# Tuning a minibinder against sirohydrochlorin cobaltochelatase

The target is sirohydrochlorin cobaltochelatase from *Corynebacterium*, and the sequence used here may cover just one domain of it.

Target sequence: MNHAFIALSHGSRHPKAAGGIDKLVARTSDLTGAYGQSAHLEFDTPSLVDATLHLREHGFDRATLLPLLFTNGFHMRYDVPDVLAQAEHASGVELHPAPGLGTGGDILQQLARRLNKDIAQGDNPHVIVYAVGSSNVAANESVVRLAVRLADATGFQTSTLFATPGAGRAGYLWGTKGLQLQASAHPRIHLLPLFVTDGLLLDAANAALPEIMHTTGSYITSSVPLGSHLADVLAPRLIQIQRTLAERSARVPQYT

Starting minibinder, 64 residues: MDPTEVNLQGIGESLETLDEYLRESEDSSDAGDRAFYRFLLSFKRGAQERYAGRMVQYEEEKRQ

A model of the two together, with the target as the first chain:
């Protein structure tokens, strides 16, 4: 059965973010054979409604919705269900929501692979997992637990840093000031972004690095976002979801 | 300014900020606040070690 999916991004004003989502969709399509479409909650096109209408125009009456969100914050709980319902109503396409990207074992594995690729043998930086952050404590705690598991898996010391003041109000270090505090404590840092693509908040952290290094004497390197490598997470999930949906369709009861 | 003096100033300012955050968290009985307090203490310890090392280096430079 030929299947479609929509990868639903948070959205970003960053000029490279939409192209990064498109690359992730293309790679996920290549790995699965499914017809892929990007969509955005905010700041970019297409919206989920428009993406779903596009699928209808291409002959699809159902699709898997893959939210590109690492944490179970406000967007996952409220925005995704609301916009899903709107898109189904407008298009007549049945949308099957998958879990968000999350902070589970497959994400952990991709982050560990990135660190092993980006950090030279014999180098032992303190690794900061850098995430957008939230006023929701449970969302931030899931990132903290991910950082602990990453330390266990790789042997690097880890901590977290959040990009947004909502995380600061929730009692977490945030922003470039939080980065400077950690750089004062650690002479060698590697910044590991928990971001799907390029973003303005990631740009702000990277732009601050020269001044922080000068001020603290810390040497700081950074990874790029996982980007299209997240297809190695999405493709197995999509295959399993579509197999499950095909089994449910085959089990439709027959009545006399 | 000499690079060692720049680092002493920058790390010193970070230590002052950490002390402010630690004071704000010190008396809480909440488990989350106690975890954050321990998290901040680990950074203070690291920053103090680096400050002390830079101070030794600065004093040695002044003897020359």
């Amino acid at each position: 059965m030929n299947h479609a999916f929509i990868a639903l991004s948070h959205g970003s004003r960053h000029p490279k973010a939409a192209g990064g989502i498109d690359k992730l969709v293309a790679r996920t399509s290549d790995l699965t054979g499914a017809y892929g479409q990007s969509a955005h909650l905010e700041f970019d096109t297409p919206s989920l409604v428009d993406a779903t209408l596009h699928l209808r125009e291409h002959g699809f009456d159902r699709a898997t919705l893959l939210p590109l969100l690492f944490t179970n914050g406000f967007h996952m709980r409220y925005d995704v269900p609301d916009v899903l319902a709107q898109a189904e109503h407008a298009s007549g396409v049945e949308l099957h929501p998958a879990p968000g990207l999350g902070t589970g074992g497959d994400i952990l594995q991709q982050l560990a692979r990135r660190l092993n690729k980006d950090i030279a043998q014999g180098d032992n930086p303190h690794v900061i997992v850098y995430a957008v952050g939230s006023s929701n404590v449970a969302a931030n705690e899931s990132v903290v637990r991910l950082a602990v598991r990453l330390a266990d898996a790789t042997g690097f010391q880890t901590s977290t840093l959040f990009a947004t003041p909502g995380a600061g109000r929730a009692g977490y270090l945030w922003g470039t000031k939080g980065l400077q505090l950690q750089a004062s404590a650690h002479p060698r840092i590697h910044l590991l972004p928990l971001f799907v693509t390029d973003g303005l908040l990631l740009d702000a952290a990277n732009a601050a690095l020269p001044e922080i290094m000068h001020t603290t004497g810390s040497y700081i390197t950074s990874s790029v976002p996982l980007g299209s490598h997240l297809a190695d997470v999405l493709a197995p999930r999509l295959i399993q979801i579509q197999r499950t949906l095909a089994e449910r369709s085959a089990r439709v009861p027959q009545y006399t | 300014m000499d690079p060692t003096e720049v680092n002493l100033q920058g790390i010193g300012e970070s230590l002052e900020t950490l002390d402010e955050y630690l004071r704000e968290s010190e008396d809480s009985s909440d488990a989350g606040d106690r975890a954050f307090y321990r998290f901040l203490l680990s950074f203070k310890r690291g920053a103090q070690e680096r400050y002390a090392g830079r101070m030794v280096q600065y004093e040695e430079e002044k003897r020359q």

The site centres on two helical stretches of the target, K177 to A185 and H214 to T216, with nearby loop residues such as Y172, L173 and H186. The binder meets it with helices 1 and 2. All structures and binding effects described here come from computation, not from measurement.

Each mutant carries one swap and is compared with the current lead, the best design up to that point.

## 1. S14→V

Binder S14, on helix 1, hydrogen-bonds to target S184 and rests against L181. Valine here is predicted to be strongly deleterious, and the mutant has no reliable bound pose. The likely cause is loss of the hydroxyl, perhaps compounded by crowding from a branched side chain.

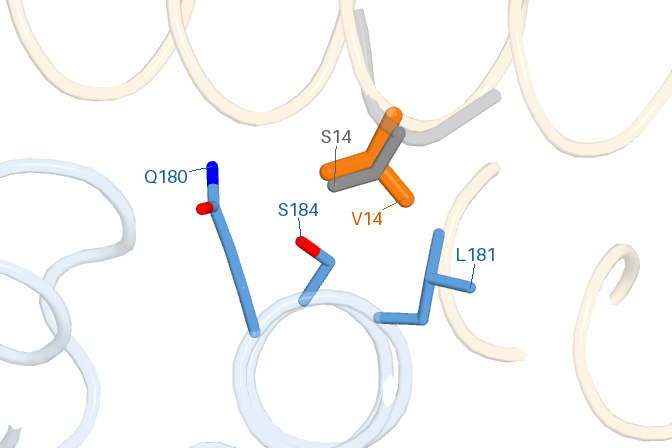
S14→V beside target Q180, L181 and S184, with the old side chain in gray, the new one in orange and target residues in blue. Here and below, any dashes link polar atoms that lie close in one sampled model; some don't hold up in repeat predictions, and the text doesn't count them.

## 2. V6→E

Early in helix 1, binder V6 lies against target H214. The glutamate mutant ranks far worse. It cannot be placed on the target with confidence, possibly because a long, charged side chain is costly to bury in this small contact.

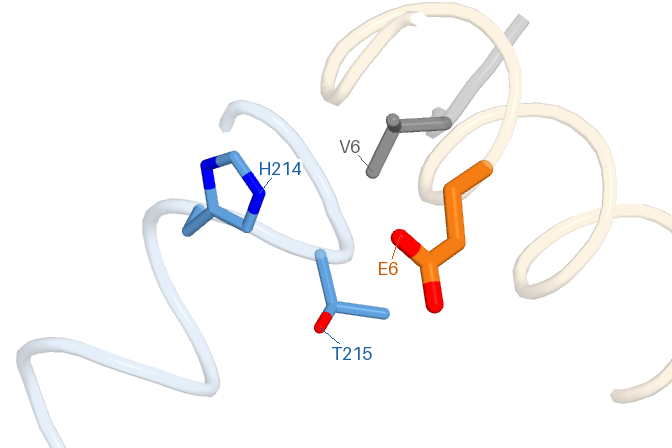
V6→E overlaid on the earlier design's pose, with target H214 and T215.

## 3. S25→V

Binder S25, on helix 1, has no lasting contact with the target. The swap to valine is predicted to be beneficial, and this mutant becomes the current lead. V25 has no consistent partner in this model either, so the contacts do not explain the gain.

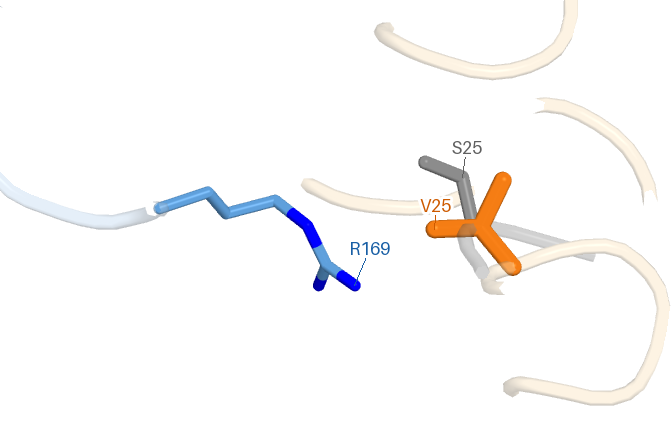
S25→V shown with target R169.

## 4. R50→V

From helix 2, binder R50 hydrogen-bonds to the backbone of target A183, S184 and T216 and lies along A185, H186 and P187. Valine is predicted to impair binding severely. No dependable pose emerges, which suggests that a branched, nonpolar group is a poor partner for these polar backbone atoms.

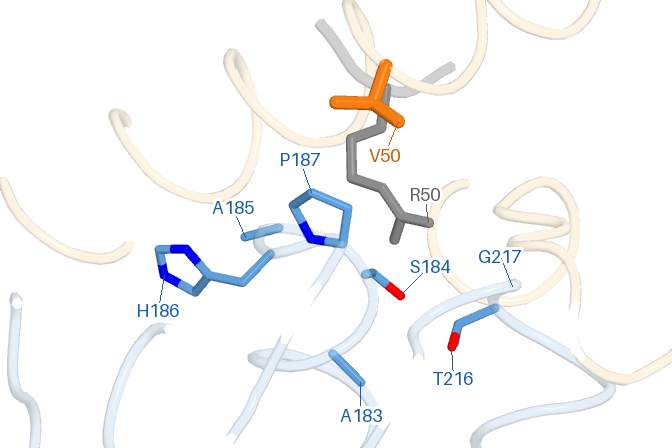
R50→V overlaid on the earlier design's pose, with target A183 to P187, T216 and G217.

## 5. V25→E

Glutamate replaces binder V25, which has no persistent target contact in the current lead. The swap is predicted to be neutral, so valine stays. E25 touches target Y172 and hydrogen-bonds to it, but the cost of drawing a carboxylate partly out of water may cancel that benefit.

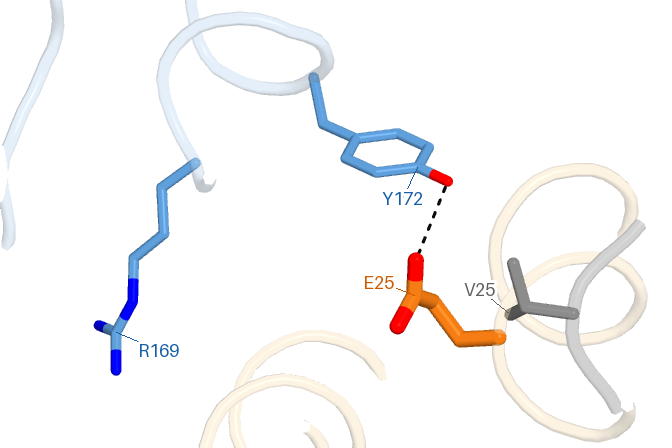
V25→E near target R169 and Y172.

## 6. V25→Q

Binder V25, still without a regular partner, now becomes glutamine. This mutant ranks far worse, and its placement on the target is uncertain. Glutamine is close to glutamate in size, and the contacts offer no reason for their different results.

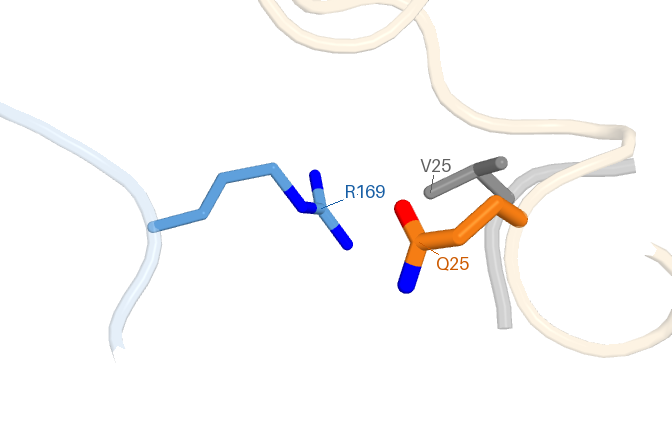
V25→Q overlaid on the earlier design's pose, with target R169.

## 7. R50→S

Serine replaces binder R50, the arginine that bonds to the backbone of target A183, S184 and T216. The predicted effect is neutral, and the current lead keeps R50.

S50 retains a hydrogen bond to the S184 backbone. Elsewhere, the backbone of binder G10 gains a hydrogen bond to target Q180, while binder D33 loses a salt bridge with target R169. Set beside the valine result, this suggests that hydrogen bonding matters more at position 50 than length or charge.

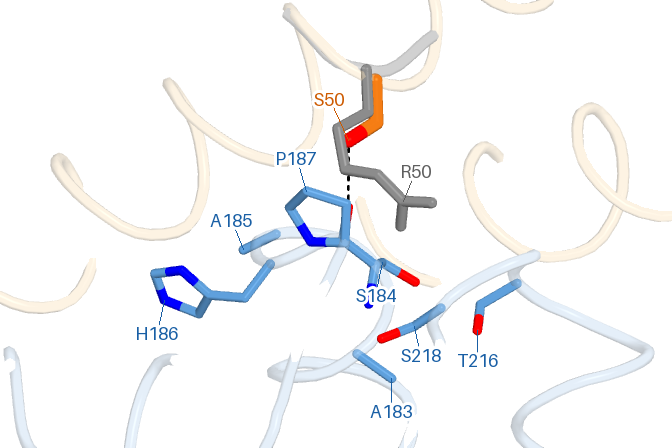
R50→S with target A183 to P187, T216 and S218.

## 8. N7→Y

Binder N7, on helix 1, hydrogen-bonds to the backbone of target H214 and T215 and touches T216. Tyrosine is predicted to be highly deleterious, leaving no well-defined complex. A large ring probably cannot reproduce the short-range bonds of the compact amide.

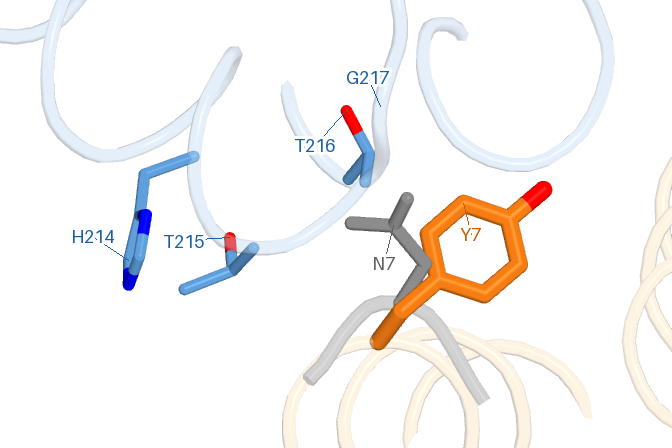
N7→Y beside target H214 to G217.

## 9. V6→F

Phenylalanine takes the place of binder V6 against target H214. The mutant ranks worse than the current lead. F6 reaches both H214 and T215, but the ring may fit awkwardly there: a wider contact need not be a better one.

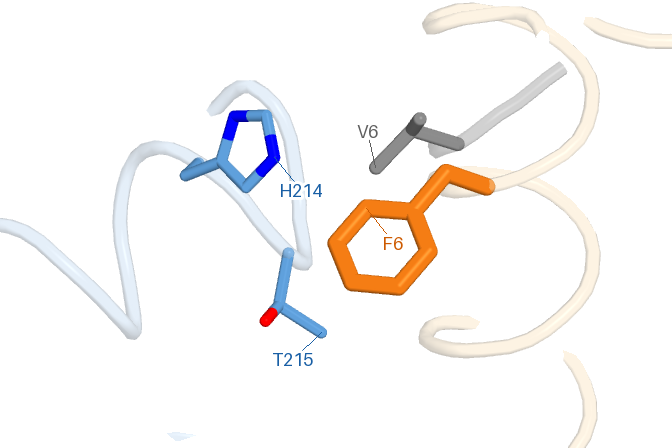
V6→F with target H214 and T215.

## 10. G10→Q

Binder G10, on helix 1, only grazes target Q180, S184 and T215. Glutamine is predicted to impair binding greatly, and no trustworthy pose results. The helix probably passes too close to the target here to accommodate a long side chain.

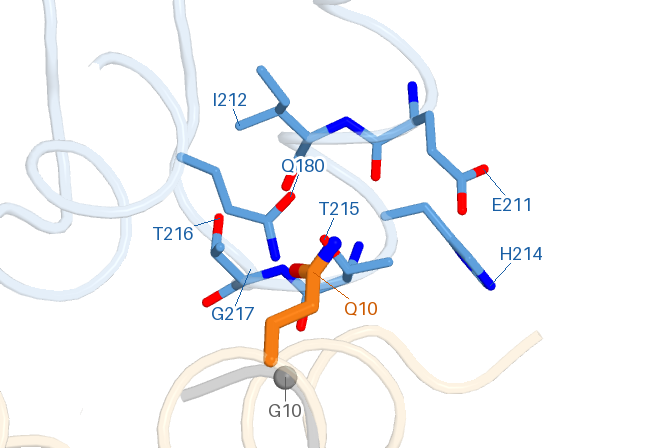
G10→Q overlaid on the earlier design's pose, with target residues including Q180, H214, T215 and T216.

## 11. S14→I

In the current lead, binder S14 hydrogen-bonds to target S184. With isoleucine there, the design ranks far worse and lacks a convincing bound arrangement. Like valine, isoleucine removes the hydroxyl and adds branched bulk, so either change could be responsible.

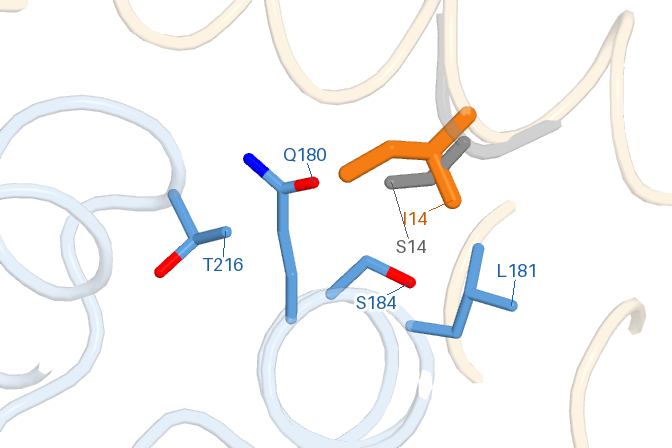
S14→I among target Q180, L181, S184 and T216.

## 12. N7→L

Leucine replaces binder N7, whose amide bonds to the backbone of target H214 and T215. This swap is predicted to be strongly deleterious, and the binding mode is unresolved. Leucine is roughly the size of asparagine, which points to lost hydrogen bonding as the problem it shares with tyrosine.

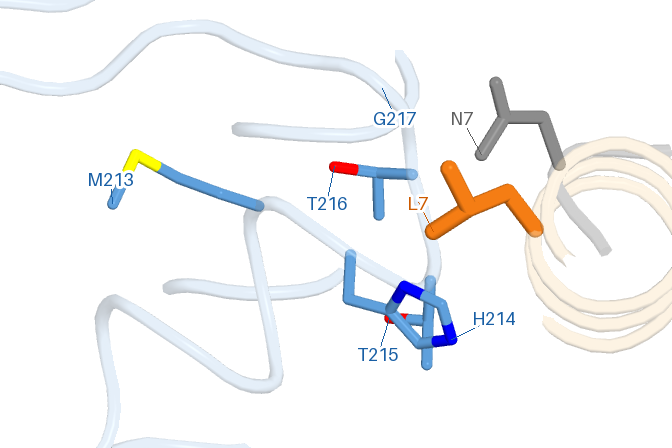
N7→L overlaid on the earlier design's pose, with target M213 to G217.

## 13. F36→M

On helix 2 of the current lead, F36 sits against target R169 and Y172. Methionine is predicted to improve binding and is carried forward alongside V25.

M36 keeps both partners, and binder L18 gains a contact with target L181 relative to the previous lead. A flexible, nonpolar chain may follow this loop better than a rigid ring, letting the helices settle.

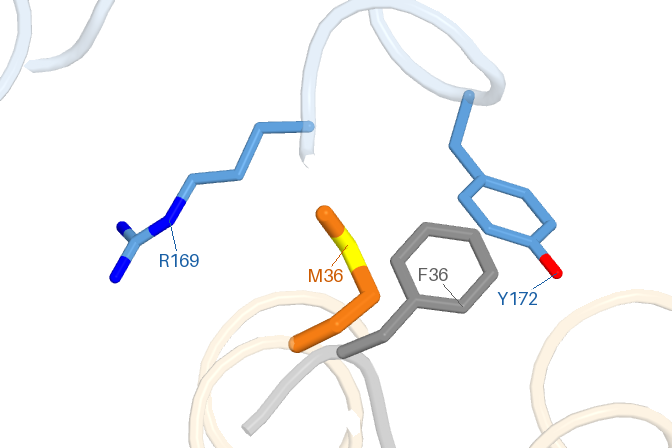
F36→M against target R169 and Y172.

## 14. V6→T

Binder V6, still touching target H214, is swapped for threonine. The two designs rank about the same, and valine is retained. T6 preserves the H214 contact. Threonine resembles valine in shape, unlike glutamate or phenylalanine, so compactness appears to count more here than strict hydrophobicity.

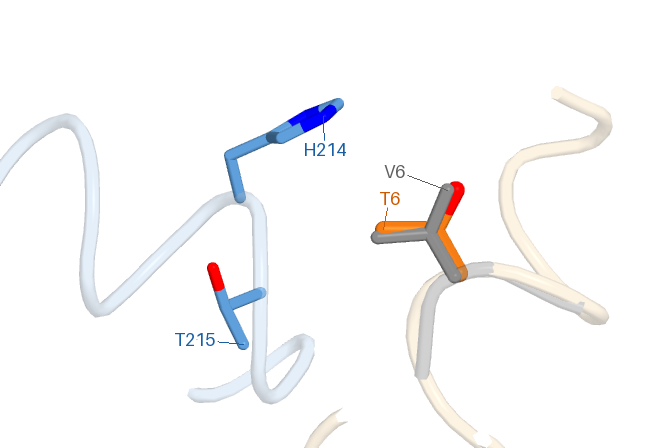
V6→T next to target H214 and T215.

## 15. F43→L

Binder F43, on helix 2, contacts target L173, Q182 and A185. The leucine mutant ranks far better and takes over as the current lead.

L43 touches Q182 and A185 but no longer L173, and binder S14 loses its packing against target L181. Lost contacts alone do not explain the gain. One possibility is that the smaller side chain fits against the target helix with less strain.

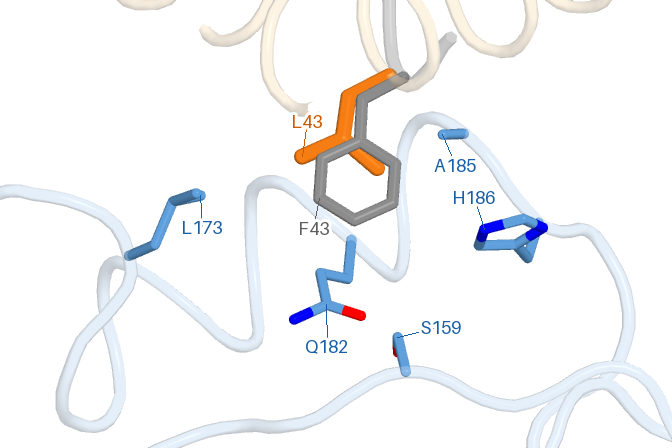
F43→L with target S159, L173, Q182, A185 and H186.

## 16. N7→Y

Tyrosine again replaces binder N7, now in a lead carrying M36 and L43, where the asparagine still bonds to the backbone of target H214 and T215. The swap is predicted to be deleterious, so N7 stays.

Y7 lies against target T216 and G217 without those hydrogen bonds, and binder R50 loses contact with target A185. The penalty is smaller than in mutant 8, perhaps because the rest of the interface now holds the binder in place.

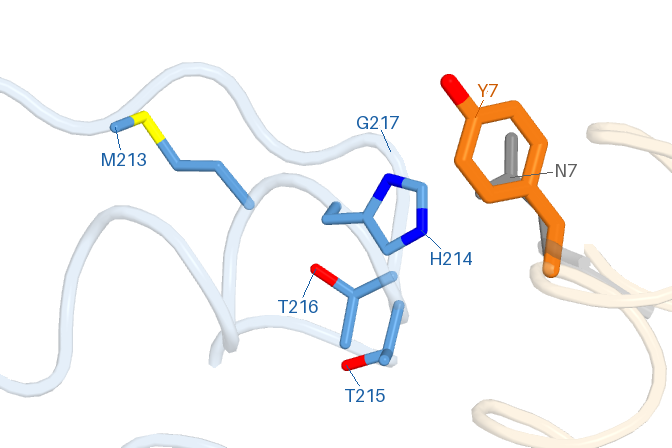
N7→Y alongside target M213 to G217.

## 17. T17→I

Binder T17, on helix 1, leans on target L181. Isoleucine is predicted to be neutral and is not carried forward. I17 makes the same contact, suggesting that either branched side chain serves and that the hydroxyl adds little.

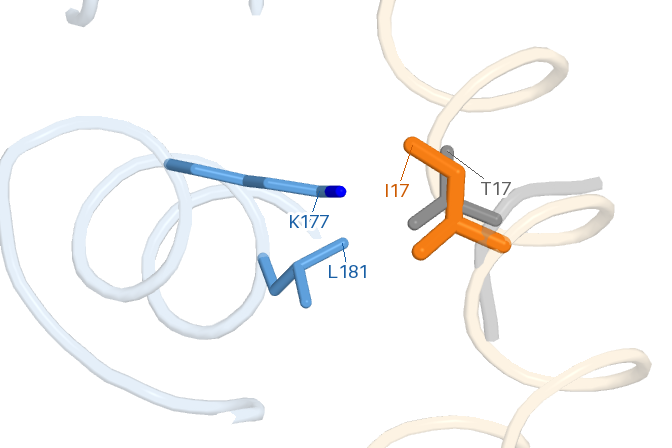
T17→I near target K177 and L181.

## The resulting design

The best design overall is mutant 15, which carries S25→V/F36→M/F43→L. It ranks far better than the start, and its interface is predicted with confidence.

Final sequence: MDPTEVNLQGIGESLETLDEYLREVEDSSDAGDRAMYRFLLSLKRGAQERYAGRMVQYEEEKRQ

In the final model, binder V25 does touch target R169 and Y172, while M36 rests on Y172 and L173. Binder E24 hydrogen-bonds to target Y172, and binder D33 forms a salt bridge with target R169.

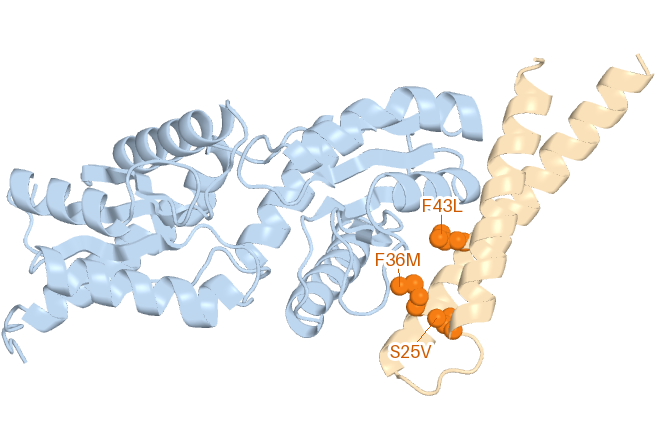
The final complex, with the target in pale blue, the binder in pale orange and side chains that differ from the start as orange spheres.

## What this target wants from a binder

On helix 1, the predictions favor compact hydrogen-bonding residues: N7 for the backbone of target H214 and T215, and S14 for target S184. They also favor valine or threonine at binder position 6 and glycine over glutamine at 10. Position 17 accepts threonine or isoleucine, and position 25 valine or glutamate.

On helix 2, they favor nonaromatic, hydrophobic side chains over phenylalanine at two places: M36 by target Y172 and, above all, L43 against target Q182 and A185. Binder position 50 appears to need a hydrogen-bond donor for the target backbone, with arginine and serine ranking alike. Binder I11, L18, Y21, F39, L40 and A47 complete the modelled packing, though no mutant tests them.

The predictions argue against glutamate or a bulky ring at binder position 6, leucine or tyrosine at 7, glutamine at 10 or 25, and branched nonpolar side chains at 14 or 50.